# Substitutions in a minibinder against an SsgA family regulator

The target is an SsgA family sporulation/cell division regulator from Streptomycetaceae.

Target sequence: MDLITARTTMQLRTGVDTVVPVTAECSYSTADPFAVRCQFPGERDSVDWVFGRDLLARGLTAGCGDGDVHIAPADRQNVYIAVAGPNGVALLVASVSDLVDFLTRSYALVPKGTEGAHIDWDACIDRLLASPS

Starting binder: NKRKKLKKQLKKLLEKFQEKDPEEFEEVMSNKHKYRKEFESSPEIRQEVKEALIKQFGLDEETAEELVNKLPSAPNELIAVVIAIALIYLQ

A model of the two together, with the target as the first chain:
């Protein structure tokens, strides 16, 4: 059990006063222990966003960002997620309780501060040293 | 033997960083993609990393240049840690 997934409905802003519901599939894997992935399914275009697990956790209570992703509370039940990509900025409104549940499951699987034990530094360094110059 | 020695040095430094400043290590890992982007687009950061490798790891210039040339082939985690160490220790 090294993968956690959750589906949550977010409101994607498509115009000044227009939002549409989208289903996001959020996942957490011990293979990438510092990150969460949110996938927005489309018929042709599946969109993946990868950002810090701790960034998401902090963003639920205070505004946080890493340049491409900003997360901030909207109200007691909702958070804003702003994601900058090649095609512009997407603004989503997501459920706090759904994200708290997802994060709680992820922290039960890999507690905060233990993430580094899941990185194979020997393999990373071997790959680097074997590469062509 | 040179490769094995360098691997041991890199591994020790990575472990020291994680132990000395676990909060900074977590922040770096959470932003690992940004470090690759900055390294690939900035000759200044490339030079700073090279200088840190010489100063902090005791590498000669030829070895440090080789390693910096190889760094874009590394996983994002390793690039991010090496750049973070360079920025911290050069300051």
């Amino acid at each position: 059990m090294d993968l956690i997934t959750a589906r949550t409905t977010m409101q994607l802003r498509t115009g000044v006063d227009t939002v549409v519901p989208v289903t996001a599939e959020c996942s957490y894997s011990t293979a990438d222990p510092f990150a969460v992935r949110c996938q927005f399914p489309g018929e042709r275009d599946s969109v993946d966003w990868v950002f810090g697990r701790d960034l998401l956790a902090r963003g639920l209570t205070a505004g946080c960002g890493d340049g491409d992703v900003h997360i901030a509370p909207a109200d007691r039940q909702n958070v804003y997620i702003a994601v900058a990509g090649p095609n512009g900025v997407a603004l989503l409104v997501a459920s706090v309780s759904d994200l708290v549940d997802f994060l709680t499951r992820s922290y039960a699987l890999v507690p905060k501060g233990t993430e580094g034990a899941h990185i194979d530094w020997d393999a990373c360094i071997d790959r680097l040293l074997a590469s062509p110059s | 033997n040179k490769r094995k020695k360098l691997k041991k040095q890199l591994k020790k430094l990575l472990e020291k960083f994680q132990e000395k400043d676990p909060e900074e290590f977590e922040e770096v890992m959470s932003n690992k993609h940004k470090y690759r982007k900055e390294f690939e687009s900035s000759p200044e950061i490339r030079q700073e990393v090279k200088e840190a490798l010489i100063k902090q790891f005791g590498l000669d210039e030829e070895t440090a240049e080789e390693l910096v040339n190889k760094l874009p082939s590394a996983p994002n985690e390793l690039i991010a840690v090496v750049i973070a160490i360079a920025l911290i220790y050069l300051q």

All structures and binding changes here are predictions, not measurements.

## Design 1: E27→D/L67→S

E27→D/L67→S, placed in the starting binder, shifts predicted binding unfavorably. Originally, binder E27 forms a salt bridge with target R58, and binder L67 rests against target L128. Aspartate has less reach and serine little hydrophobic surface, so either could be responsible, but the variant has no reliable pose to check. Both are dropped.

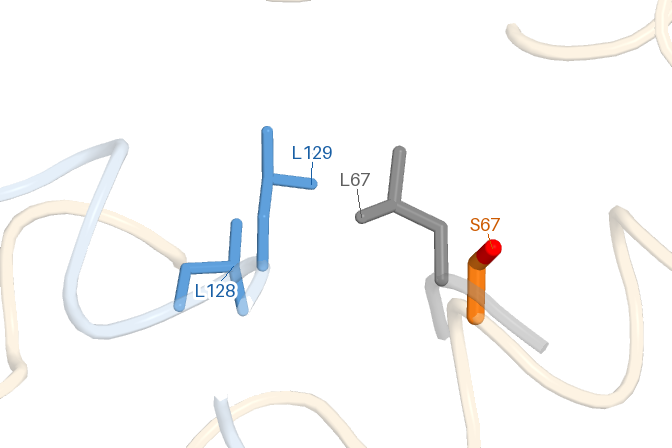
L67→S near target L128 and L129, with the variant overlaid on the earlier pose (old side chain gray, new orange, target blue). Throughout, dashed lines are the polar contacts of just the one model drawn; the discussion ignores those that don't recur across predictions.

## Design 2: E26→W/S73→Y

So, E26→W/S73→Y versus the starting binder: they are predicted to bind about the same. Binder E26 pairs with target K112 but sits near the acidic D54 and E115. W26 keeps contact with target F34, lies against D54 and K112, and hydrogen-bonds to E115, while Y73 makes fuller contact with target S131. These gains may just offset the lost salt bridge. Neither is kept.

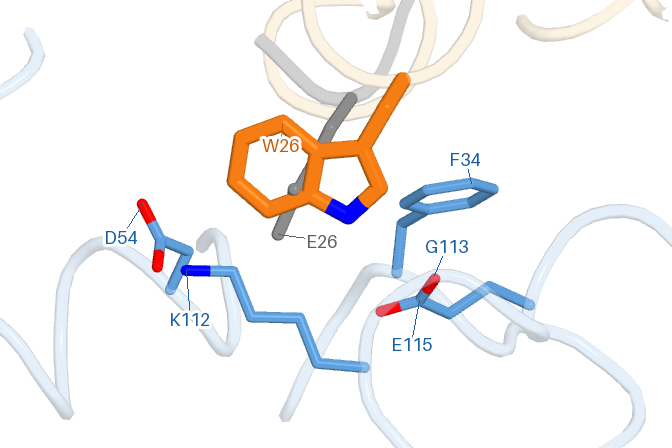
E26→W with target F34, D54, K112 and E115.

## Design 3: R3→W/F25→M

R3→W/F25→M hardly moves predicted binding. W3 still touches target L129 but loses arginine's hydrogen bond to its backbone. M25 only grazes target F34 and W121, which the phenylalanine ring contacts well. New contacts elsewhere, including a hydrogen bond from binder Q18 to target W121, may compensate. The starting binder stays.

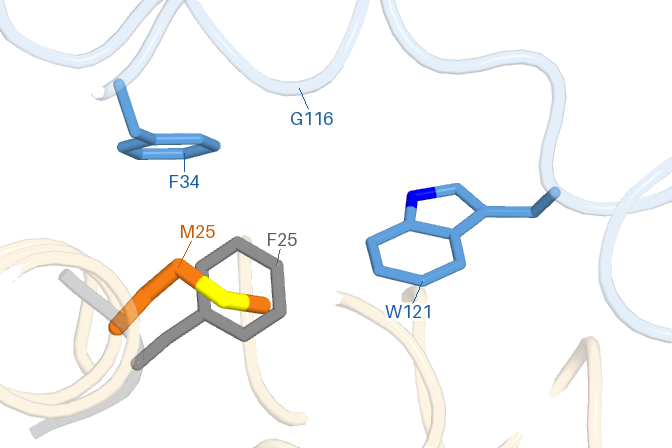
F25→M with target F34, G116 and W121.

## Design 4: S30→Q

S30→Q shifts predicted binding favorably. In binder helix 2, serine scarcely reaches the target, whereas glutamine settles against target G52, D54 and L55 and hydrogen-bonds to the backbone of R53 and D54. A longer arm ending in an amide seems well suited to this backbone. Binder K37 also gains a salt bridge with target D68. This becomes the best design so far.

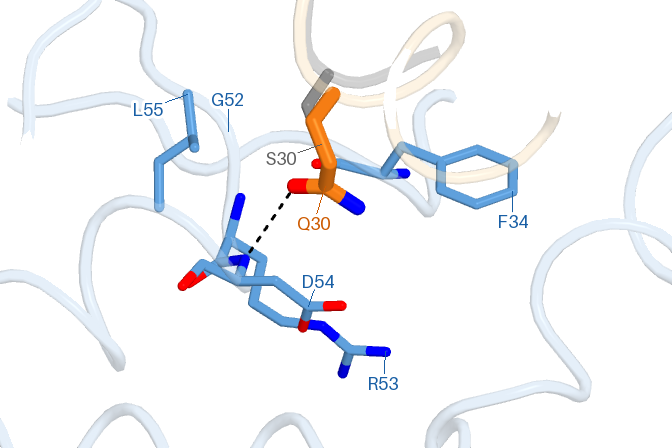
S30→Q with target F34, G52, R53, D54 and L55.

## Design 5: L6→H

With L6→H, the variant and the best design so far have about the same predicted binding. Leucine in binder helix 1 touches target L129, while histidine finds no consistent partner. That hydrophobic contact appears dispensable, though binder K70 adds some contact with target S131. The substitution is not kept.

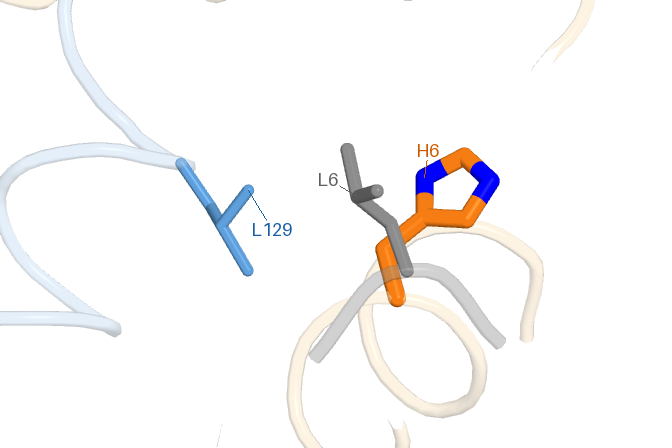
L6→H beside target L129.

## Design 6: M29→I/K70→E

M29→I/K70→E severely impairs predicted binding. Beforehand, binder M29 leans on target F34, and binder K70 hydrogen-bonds to the backbone of target L129 and S131. Branched isoleucine may fit poorly, and glutamate cannot donate those bonds. With no trustworthy pose, the blame can't be assigned. Both are discarded.

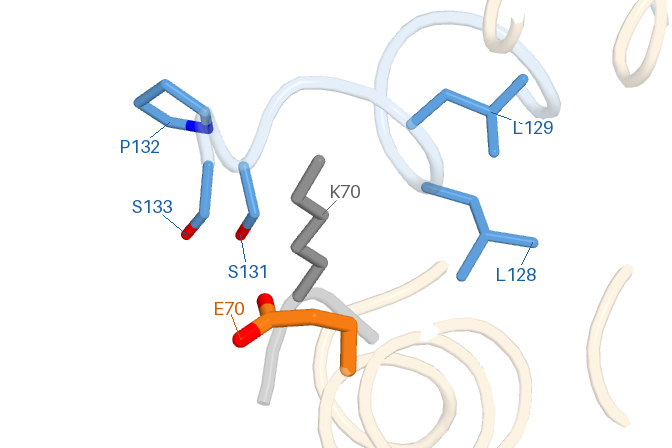
K70→E with target L128, L129 and S131 to S133.

## Design 7: A74→L/L78→V

Putting A74→L/L78→V into the best design so far gives a large unfavorable shift in predicted binding. Binder A74, in a loop, sits against target L128, and L78, in helix 5, nestles among target W121, C124, I125 and L128. Leucine might crowd the first spot and valine underfill the second, but the variant's placement is too uncertain to tell. Neither is kept.

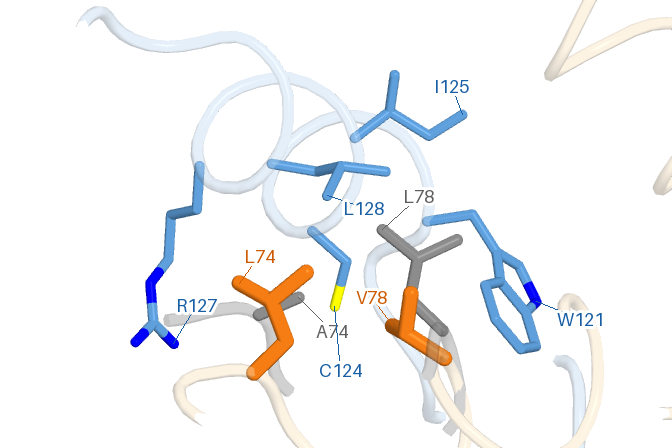
A74→L/L78→V with target W121, C124, I125, R127 and L128.

## Design 8: F25→L/L67→M

F25→L/L67→M versus the best design so far: the variant is predicted to bind more weakly. Binder F25 touches target W121, but L25 has no lasting contact, while M67 preserves leucine's contact with target L128. That makes position 25 the likelier cause, although methionine there is tolerated in design 3. Both are dropped.

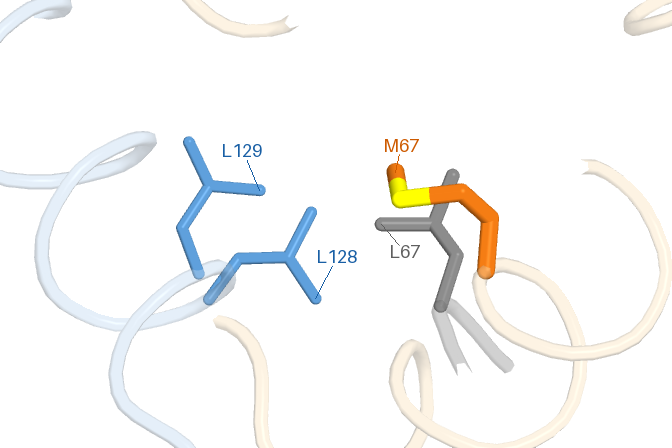
L67→M with target L128 and L129.

## Design 9: Q30→N

Q30→N impairs predicted binding. Asparagine keeps the amide but is a methylene shorter, and it merely brushes target F34 and D54. The backbone hydrogen bonds disappear, as does the bridge from binder K37 to target D68. Together with the serine result, this suggests that reach matters here. Q30 stays.

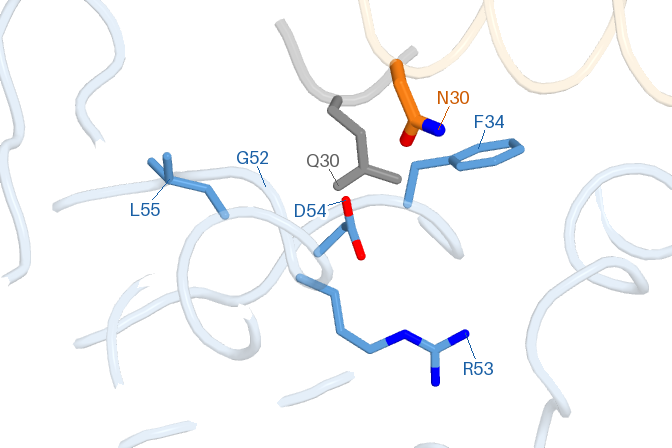
Q30→N with target F34 and G52 to L55.

## Design 10: Q30→N/K70→R

Q30→N/K70→R moves predicted binding in the unfavorable direction. N30 again falls short of the backbone of target R53 and D54. Binder R70 retains lysine's hydrogen bonds to the backbone of target L129 and S131. Since Q30→N is unfavorable alone, it could explain the whole decline. The pair is dropped.

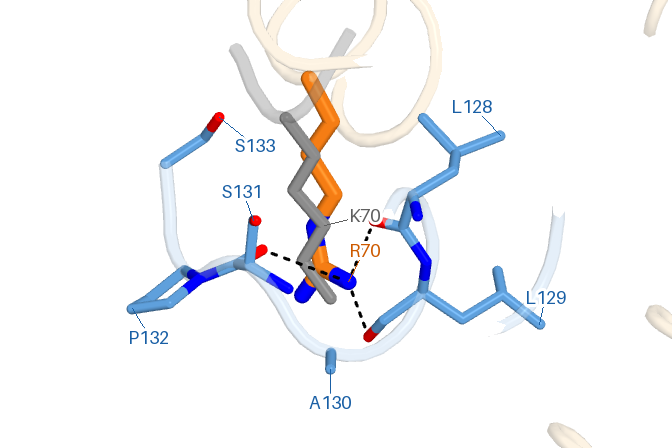
K70→R with target L128 to S133.

## Design 11: F25→M/K37→L

Against the best design so far, F25→M/K37→L is predicted to bind far more weakly. It removes the ring that touches target W121 and the charge that pairs with target D68, and no dependable pose emerges. Design 3 tolerates F25→M, which hints at K37, but that background differs and the substitutions may act together. Neither is kept.

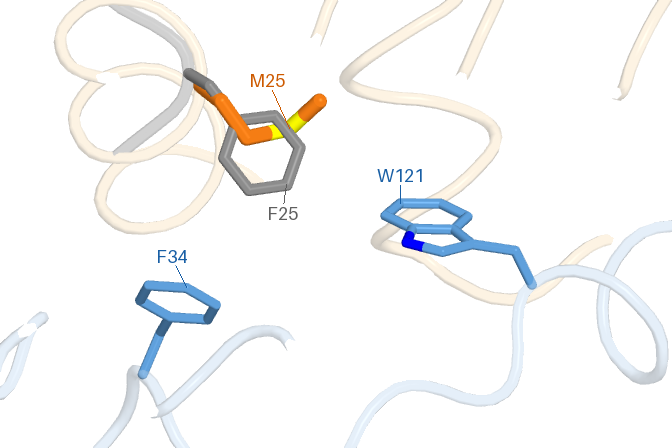
F25→M with target F34 and W121.

## Design 12: E26→S/K70→R

E26→S/K70→R improves predicted binding. S26 only skims target F34 and D54, giving up the salt bridge to K112 but also removing a negative charge near D54 and E115. Binder R70 now hydrogen-bonds to the backbone of target A130. Relief of repulsion is plausible, though neither substitution is tested alone and uncharged W26 brings no gain in design 2. Both carry forward.

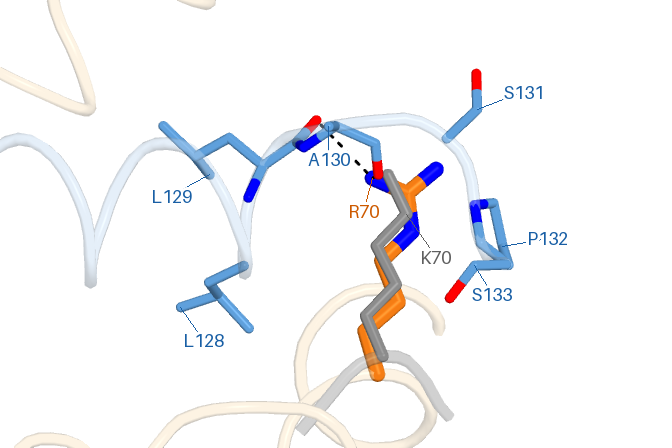
K70→R with target L128 to S133, including A130.

## Design 13: L6→I/L78→W

L6→I/L78→W, added to the best design so far, shifts predicted binding unfavorably. I6 keeps the contact with target L129. W78 still meets target W121 and C124 and reaches I119, but loses I125 and L128, while binder Q30 slips off target L55. The bulky ring probably unseats the interface. Both are discarded.

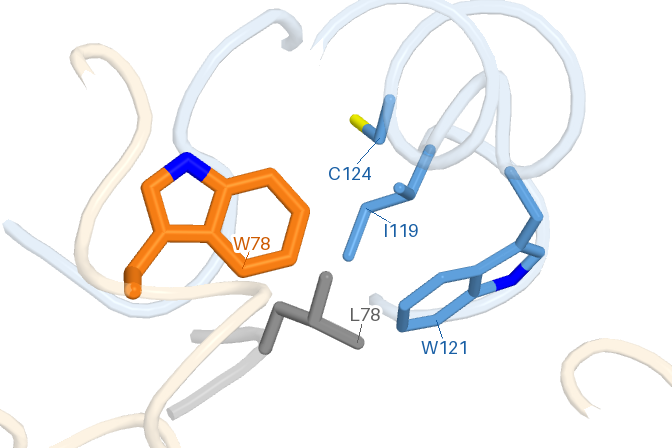
L78→W with target I119, W121 and C124, with the old binder overlaid on the new pose.

## Design 14: L14→I/R70→D

So, L14→I/R70→D versus the best design so far: the variant is predicted to bind tighter. I14 holds on to target W121 but loses I125. D70 trades arginine's backbone hydrogen bond for contact with target S131 and S133, and binder S73 gains a hydrogen bond to S131. The target's tail may fit better, but neither substitution can claim the credit alone. Both carry forward.

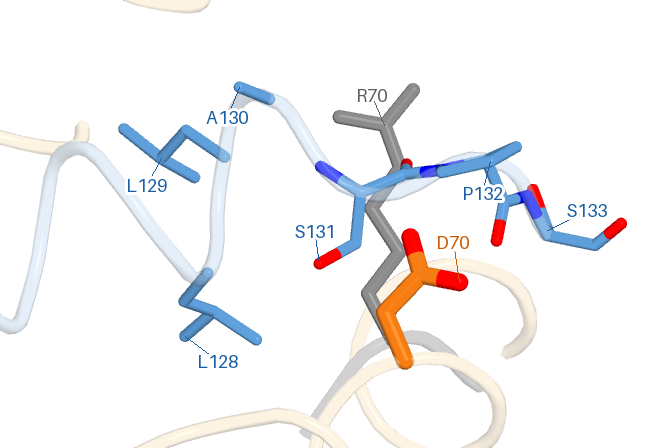
R70→D with target L128 to S133.

## Design 15: K32→R

K32→R impairs predicted binding, even though both residues form a salt bridge with target D32. Binder H33 and K34 gain backbone hydrogen bonds to target D66, while binder S73 loses its bond to target S131. The larger guanidinium may nudge the pose, but the contacts don't clearly explain the decline. K32 stays.

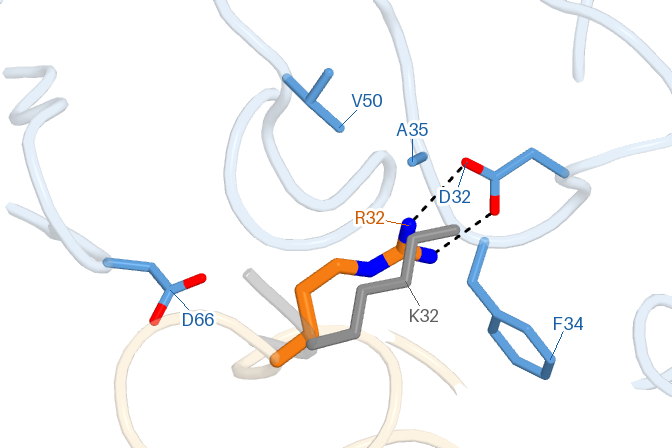
K32→R with target D32, F34, A35, V50 and D66.

## Design 16: F25→Y/L67→I

In the best design so far, F25→Y/L67→I shifts predicted binding unfavorably. Y25 keeps the aromatic contacts with target F34 and W121, but I67 nearly loses target L128, and the bond from binder S73 to target S131 disappears. Isoleucine's earlier branching may cost reach, although tyrosine's hydroxyl could also contribute. Neither is kept.

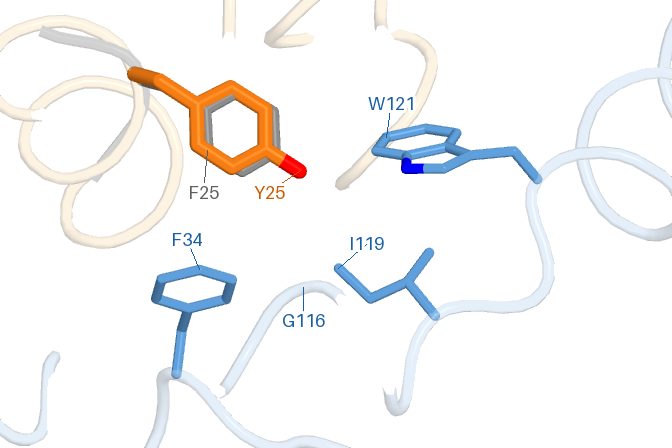
F25→Y with target F34, G116, I119 and W121.

## The overall best design

Design 14 comes out on top, carrying L14→I/E26→S/S30→Q/K70→D relative to the start. Its predicted binding is far better, and its interface is modelled with confidence.

Final binder: NKRKKLKKQLKKLIEKFQEKDPEEFSEVMQNKHKYRKEFESSPEIRQEVKEALIKQFGLDEETAEELVNDLPSAPNELIAVVIAIALIYLQ

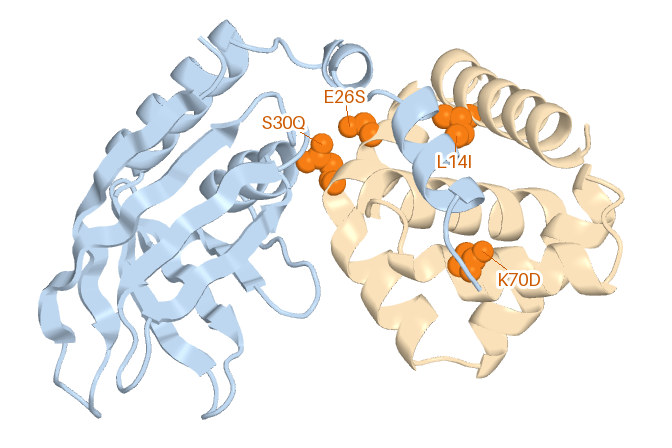
The final complex, with the target pale blue, the binder pale orange and the changed side chains as orange spheres.

## What this target wants from a binder

The predictions favor hydrophobic cover for target W121, C124, I125 and L128, supplied by binder L10, I14, L67, L71, A74, P75, L78 and V81. Binder F25 and M29 bridge target F34 and W121. Shape seems to matter: designs that change L67 or L78 all fare worse, and none that replaces F25 improves, though these substitutions always come with a partner.

The clearest single preference is glutamine at binder position 30, long enough to hydrogen-bond to the backbone of target R53 and D54. Serine and asparagine appear too short.

Around this core, the favored design pairs binder K7 and K11 with target D122 (K7 also with D126), E27 with R58, K32 with D32, and K37 with D68. It has a small, neutral serine at 26, and D70 and S73 against the target's tail. Position 70 apparently needs no positive charge, and position 6 tolerates histidine.

The predictions argue against shortening Q30 or swapping K32 for arginine and, less directly, against resizing L78 or removing the charge at K37.